Designing a nanobody against a helix-turn-helix domain protein

The target is a helix-turn-helix domain protein from Oscillospiraceae.

Target sequence: MKEVKSNVITGKEFKEIREYKGLSLRDVAKFCDVSPQLIGQIEQGKKYFTENNYQQIIDAMNLATVAKASGELEKHKGIKLTTNK

Starting nanobody, numbered sequentially rather than by an antibody scheme: QVQLQESGGGLVQAGGSLRLSCAVSGSSSSRVLMGWYRQAPGKQREFVASIPESGKTMYRDSVKGRFTISRDNAKNTVYLQMNSLKPEDTAVYYCNAISYENRLLLNDKMYWGQGTQVTVSS

The two are predicted to dock like this:
């Protein structure tokens, strides 16, 4: 099995994709432990993705994408993060 | 490239339990965010649970405490244990995978299974 360890996008690429999807920083932050402010700083190049936050932030954007498509963001339906590790 | 197959649906009385399975194939080198969604007739598809690679499971409020999502990486299978089922849980349940090998997905990297029917009688 071939393993690619680095598929890290830049903060600029992240911003471009997020805005293309019509998602706010707050929409993404609903699905991770990272604040919208820190995500914004990463997008601006003032901070960087780290090993601790990268996967959480990527997962959060993907979850927000699906939530927007299903109408859950606009209905403000409760989604609660539960840590299991 | 990713194929998903749900199983484990059926008819159950209120208060009962079912365990749904989602077998994942075709994913070899990508990171995959897995989840369960459901759709009742005449309603929009809605989020139920997810198990991201970060390990932070998420649940819709109405199922928290009753449903548990888990993953068996050796079998490439994601499970949804559904306890204390209610008639309002009746829906087609869909497994979802989001693959992001190289970049954050645009719509064409999102994969859905065919769905499995869950019917909860009162």
């Amino acid at each position: 099995m071939k393993e690619v360890k680095s598929n890290v996008i830049t903060g600029k690429e992240f911003k471009e994709i997020r805005e293309y999807k019509g998602l706010s920083l707050r929409d993404v932050a609903k699905f991770c432990d990272v604040s919208p402010q820190l995500i914004g700083q990463i997008e601006q190049g003032k901070k960087y993705f780290t090993e601790n936050n990268y996967q959480q932030i990527i997962d959060a954007m993907n979850l927000a994408t699906v939530a927007k498509a299903s109408g859950e963001l606009e209905k403000h339906k409760g989604i609660k993060l539960t840590t299991n590790k | 490239q990713v194929q998903l197959q749900e199983s484990g649906g059926g008819l159950v009385q209120a208060g009962g339990s079912l365990r749904l399975s989602c077998a994942v194939s075709g994913s070899s080198s990508s990171r995959v965010l897995m989840g369960w969604y459901r759709q009742a007739p005449g309603k929009q598809r809605e989020f139920v649970a997810s198990i991201p690679e970060s390990g932070k499971t998420m649940y819709r409020d109405s199922v928290k405490g009753r449903f548990t999502i888990s993953r068996d990486n050796a079998k490439n299978t994601v499970y949804l244990q559904m306890n204390s089922l209610k008639p309002e849980d009746t829906a087609v349940y869909y497994c979802n995978a989001i693959s992001y090998e190289n970049r954050l997905l645009l719509n064409d990297k999102m994969y859905w299974g065919q769905g499995t029917q869950v019917t909860v009688s009162s």

No experimental measurements are involved, so every structure and binding effect here is a computational prediction.

What does S29A+G55S, in the nanobody's CDR1 and CDR2 loops, do for the starting design?

Result: Predicted binding is about the same. Neither version settles into a reliable position on the target, so no contacts can be interpreted. The starting sequence remains the working design.

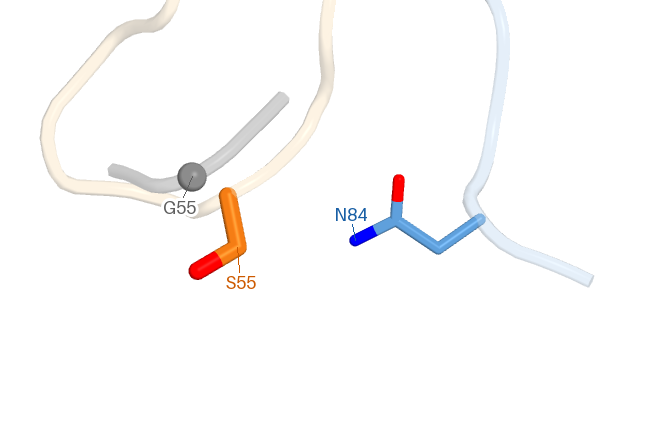
G55S with target Asn84; close-ups show old side chains in gray, new ones in orange and target residues in blue. In every panel, a dashed line is a polar contact in that particular model; the text goes by what most predictions agree on, which may be fewer bonds.

What if I98R puts a positive charge into CDR3?

Result: The mutant is neither a better nor a poorer predicted binder. Its placement is still uncertain, and the mutation is set aside.

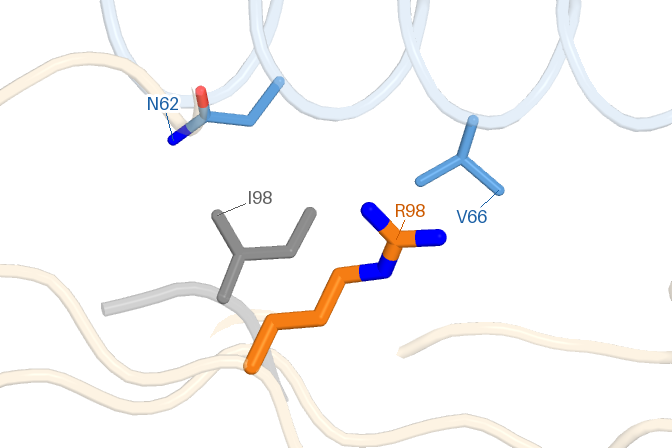
I98R with target Asn62 and Val66.

Does removing a CDR2 side chain with S54G matter?

Result: The prediction hardly moves. Glycine allows more backbone freedom, but no dependable binding mode emerges, and Ser54 stays.

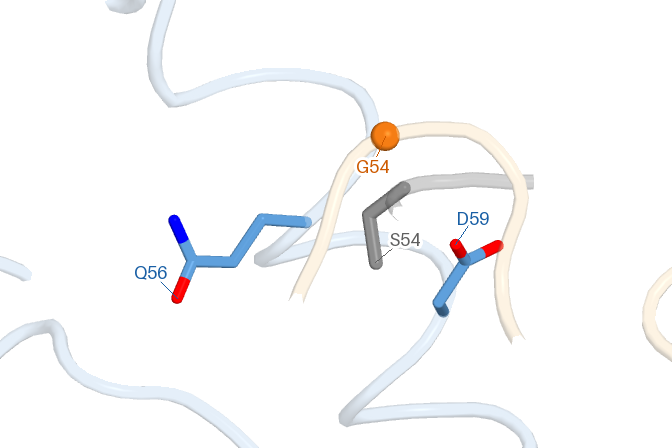
S54G with target Gln56 and Asp59.

How about L105I, which moves a side-chain branch in CDR3?

Result: This is a comparable predicted binder, again with no clear way of docking. The working design is unchanged.

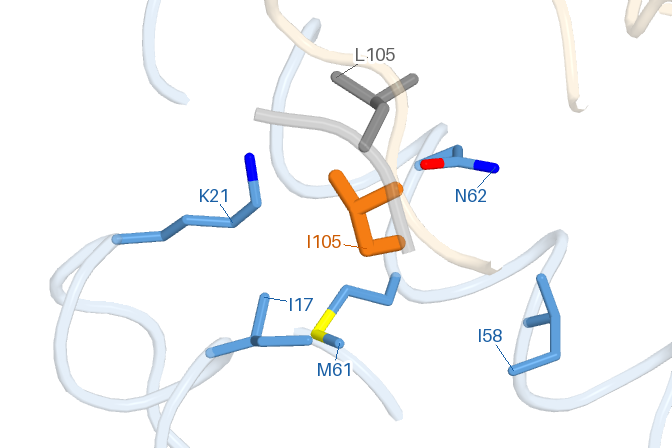
L105I with target Ile17, Lys21, Ile58, Met61 and Asn62.

What happens with P52A+M58L, both in CDR2?

Result: The mutant is a better predicted binder and becomes the working design. A well-defined complex now appears. Nanobody Ala52 rests against target Asp59 and Leu63, while nanobody Leu58 meets a hydrophobic patch of target Phe31, Val66 and Ala67. Removing proline may free the loop, and leucine may fit the patch better than flexible methionine, but their contributions cannot be separated.

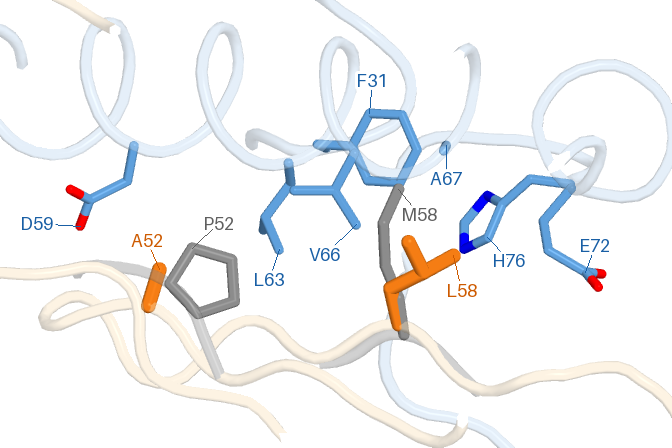
P52A+M58L, with the earlier binder overlaid on the mutant's pose, near target Phe31, Asp59, Leu63, Val66 and Ala67.

What comes of trading an acid for an aromatic ring in CDR2 with E53F?

Result: Predicted binding is essentially level, so Glu53 stays. Its backbone hydrogen bond to target Asp59 gives way to phenylalanine packing on target Gln55, and the nanobody shifts. Its Arg31, Arg60 and Leu104 gain contact with target Gln55, Glu72 and Phe14, respectively, while its Tyr100 leaves target Asn62. Gains and losses seem to cancel.

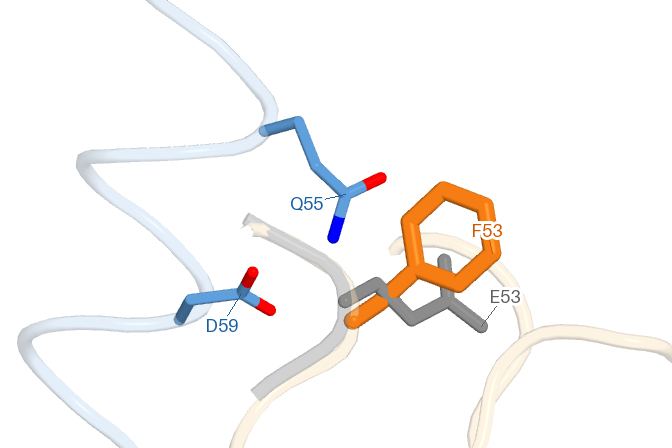
E53F with target Gln55 and Asp59.

How does K56R+L106A, spanning CDR2 and CDR3, fare?

Result: It is about as good a predicted binder as the working design and is not kept. Nanobody Lys56 forms a salt bridge with target Asp33 and touches Leu81. Arginine keeps the bridge, packs against target Cys32 instead and hydrogen-bonds to target Gln56. Meanwhile, shortening nanobody Leu106 removes its contact with target Ile17, the pose shifts, and nanobody Tyr100 loses target Ile58. One mutation may be offsetting the other.

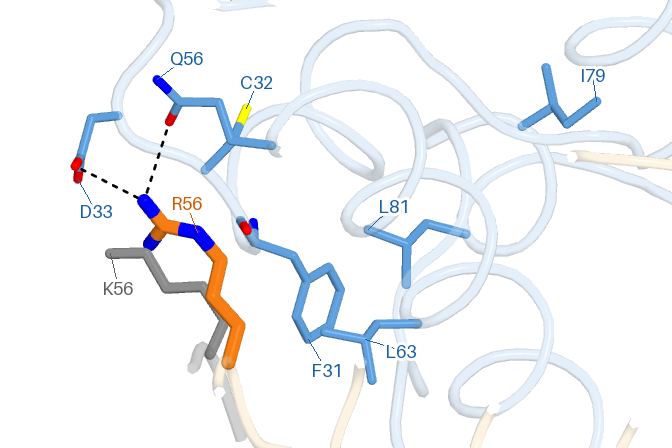
K56R with target residues including Cys32, Asp33, Gln56 and Leu81.

What does a larger hydrophobic side chain do in CDR1, as in L33W?

Result: The mutant is a far poorer predicted binder and is discarded. Nanobody Leu33 lies against Asn62 and Leu63 on a target helix, whereas with tryptophan no reliable complex is found. The rigid double ring probably needs more room than this spot offers.

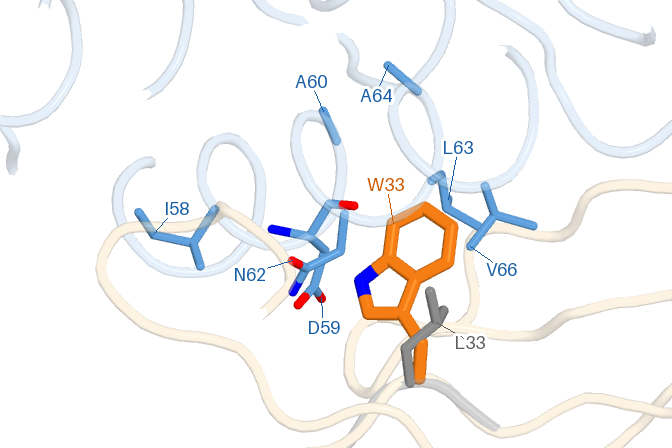
L33W, overlaid on the earlier design's pose, with target residues including Asp59, Asn62, Leu63 and Val66.

And a flexible, charged side chain in the same place, L33R?

Result: This too is a much poorer predicted binder, with no dependable docking. Both replacements are larger than leucine, suggesting a tight space, and arginine may also pay for burying its charge. Leu33 stays.

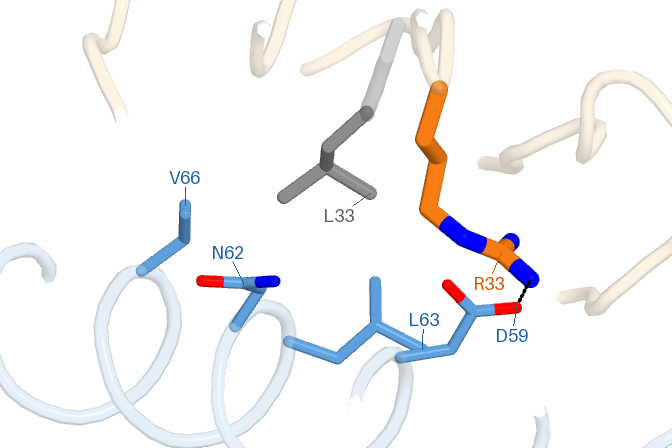
L33R with target Asp59, Asn62, Leu63 and Val66.

What about V32N+S54G, in CDR1 and CDR2?

Result: The pair makes a better predicted binder and is carried forward. Nanobody position 32 has no lasting target contact before or after. Gly54 keeps the backbone hydrogen bond to target Asp59 but lacks serine's side-chain bond. Nanobody Leu33 and Tyr100 also lose their packing on target Leu63 and Ile58, respectively. The contacts do not explain the gain, and the earlier test of S54G, in a design without a settled pose, cannot show which mutation matters here.

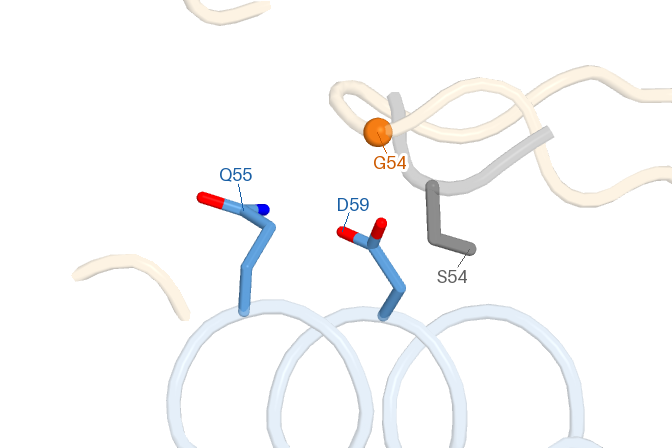
S54G with target Gln55 and Asp59.

What follows from G54Y+L105R, which enlarges residues in CDR2 and CDR3?

Result: A poorer predicted binder, so neither mutation is kept. Nanobody Tyr54 leans on target Gln55 in place of glycine's backbone bond to Asp59, and nanobody Arg105 loses leucine's packing against target Asn62. The pose shifts, and although nanobody Leu33 regains target Leu63, that apparently does not compensate. Either mutation could be responsible.

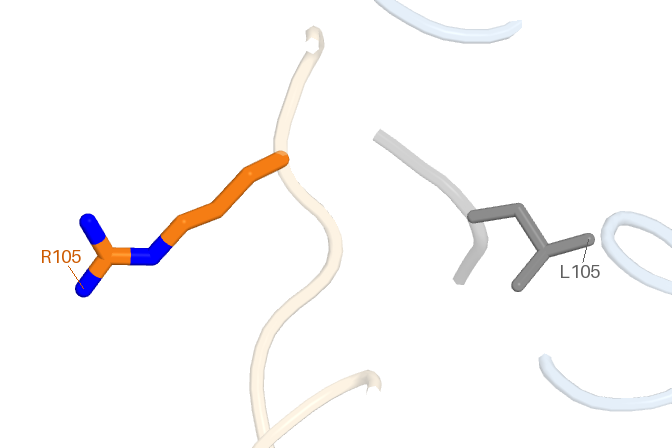
L105R, with the earlier binder overlaid on the mutant's pose and no target residue near enough to draw.

Suppose S50D+K56M adds an acid to CDR2 and removes a base. What then?

Result: The mutant is a far poorer predicted binder and is dropped. In the working design, nanobody Ser50 only grazes target Leu63, and nanobody Lys56 now just brushes target Phe31, Cys32, Asp33 and Leu63. The mutant has no well-defined pose. An acid beside a hydrophobic residue, or the loss of a positive charge near target Asp33, could each be costly.

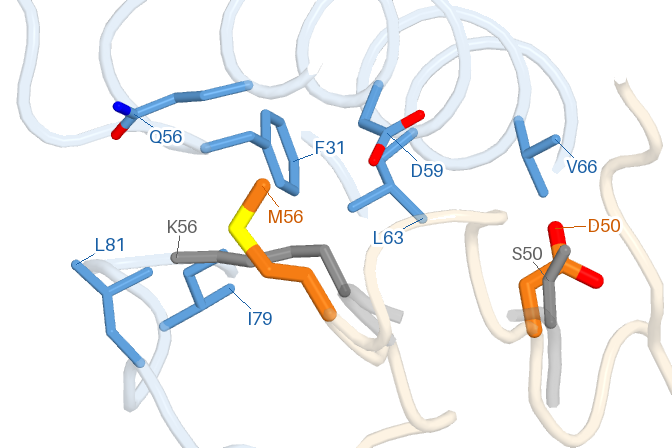
S50D+K56M with target residues including Phe31, Gln56, Asp59, Leu63 and Val66.

How does S50Y+R103S, enlarging a CDR2 residue and shrinking one in CDR3, compare?

Result: It is a poorer predicted binder, and the working design stands. Nanobody Tyr50 reaches target Val66, but framework Phe47 loses that same partner, perhaps crowded out. Nanobody Arg103 packs against target Tyr54 and hydrogen-bonds to Gln55; serine instead bonds to target Tyr54, touches Ile58 and makes a backbone bond to Asn62. New contacts need not outweigh those they replace, though which mutation does the harm is unclear.

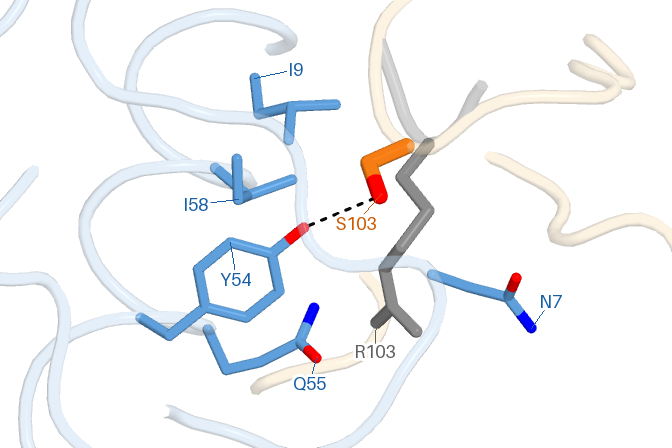
R103S with target residues including Tyr54, Gln55 and Ile58.

What does K56R do in CDR2 on its own?

Result: This mutant is a better predicted binder and becomes the working design. Where lysine makes only glancing contact, arginine forms a salt bridge with target Asp33 and a hydrogen bond to target Gln56. Its longer reach and broad guanidinium group probably let it serve both. L106A may have masked this benefit earlier, although the surrounding sequence has also changed.

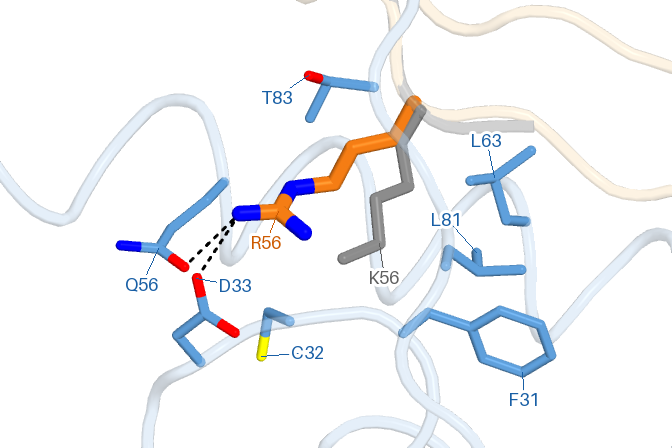
K56R with target residues including Phe31, Cys32, Asp33 and Gln56.

What does the CDR3 mutation I98R do in this background?

Result: It yields a better predicted binder and is kept. Nanobody Ile98 scarcely reaches target Val66, while arginine packs against it, presumably using its long hydrocarbon stem. Nanobody Arg56 also gains packing on target Gln56, though nanobody Leu104 loses target Ile17. The same mutation made no difference at the start, perhaps because it needs an established interface.

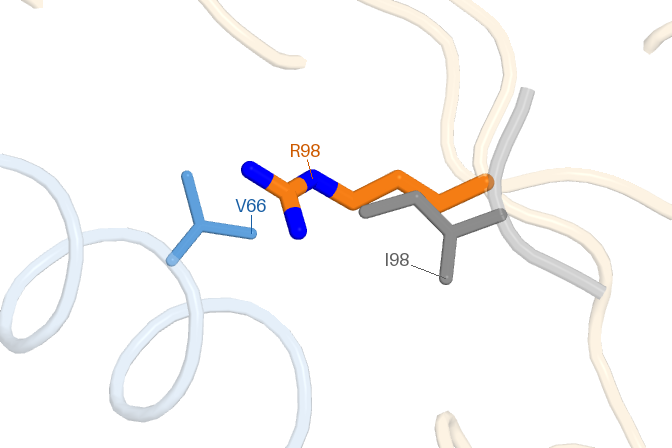
I98R with target Val66.

What if E53G removes the acidic side chain from CDR2?

Result: The mutant is a poorer predicted binder, so Glu53 stays. The glutamate lies near the like-charged target Asp59, and removing it should ease repulsion. Yet glycine makes only faint contact with target Gln55 and Asp59, and nanobody Arg103 loses its packing on target Tyr54. Since phenylalanine was tolerated earlier, having a side chain to steady the loop may matter more than its charge.

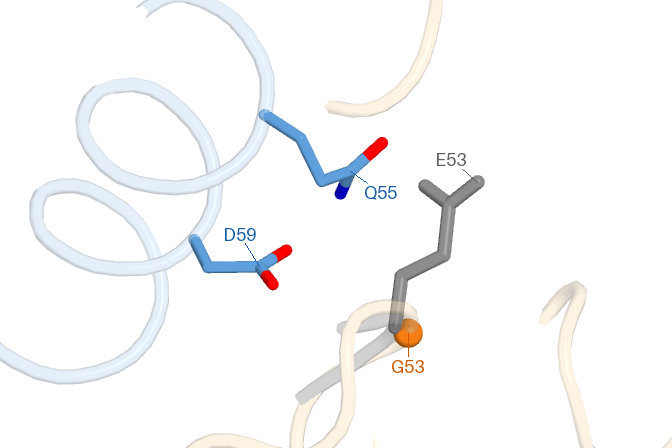
E53G with target Gln55 and Asp59.

The best design overall carries V32N+P52A+S54G+K56R+M58L+I98R. It is a far better predicted binder than the starting nanobody, with a confidently modelled interface.

Final sequence: QVQLQESGGGLVQAGGSLRLSCAVSGSSSSRNLMGWYRQAPGKQREFVASIAEGGRTLYRDSVKGRFTISRDNAKNTVYLQMNSLKPEDTAVYYCNARSYENRLLLNDKMYWGQGTQVTVSS

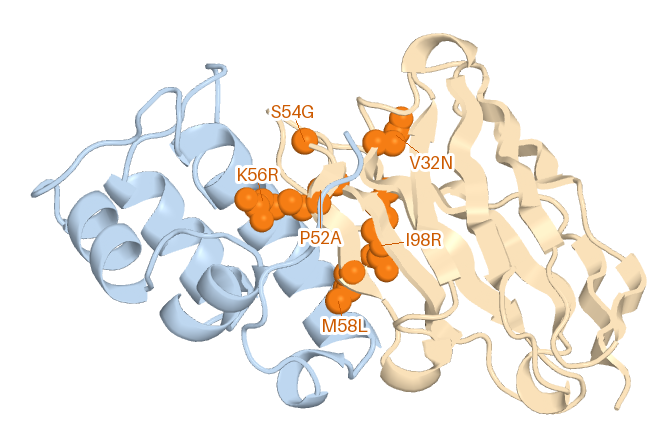
The final complex, with the target in pale blue, the nanobody in pale orange and side chains that differ from the start as orange spheres.

The predictions favor a binder that covers the target's helical surface from Tyr54 to Ala67. At its hydrophobic center, nanobody Leu33, Phe47, Leu58 and the stem of Arg98 gather around target Val66, with Leu58 extending to Phe31 and Ala67. Small residues suit nanobody positions 52 and 54, where alanine packs against target Asp59 and Leu63 and glycine's backbone bonds to Asp59. In CDR3, Tyr100 and Arg103 meet target Asn62, with Arg103 also engaging Tyr54 and Gln55, while leucines 104 to 106 cover target Ile17, Ile58, Met61 and Thr65. At the edges, positive side chains answer the target's acids: nanobody Arg56 pairs with Asp33, and framework Arg60 with Glu72.

The predictions argue most directly against larger side chains at nanobody position 33 and glycine at 53. More tentatively, because these mutations came in pairs, they discourage acid or bulk at 50, bulk at 54, loss of the positive charge at 56, shortening Arg103 and placing a charge at 105.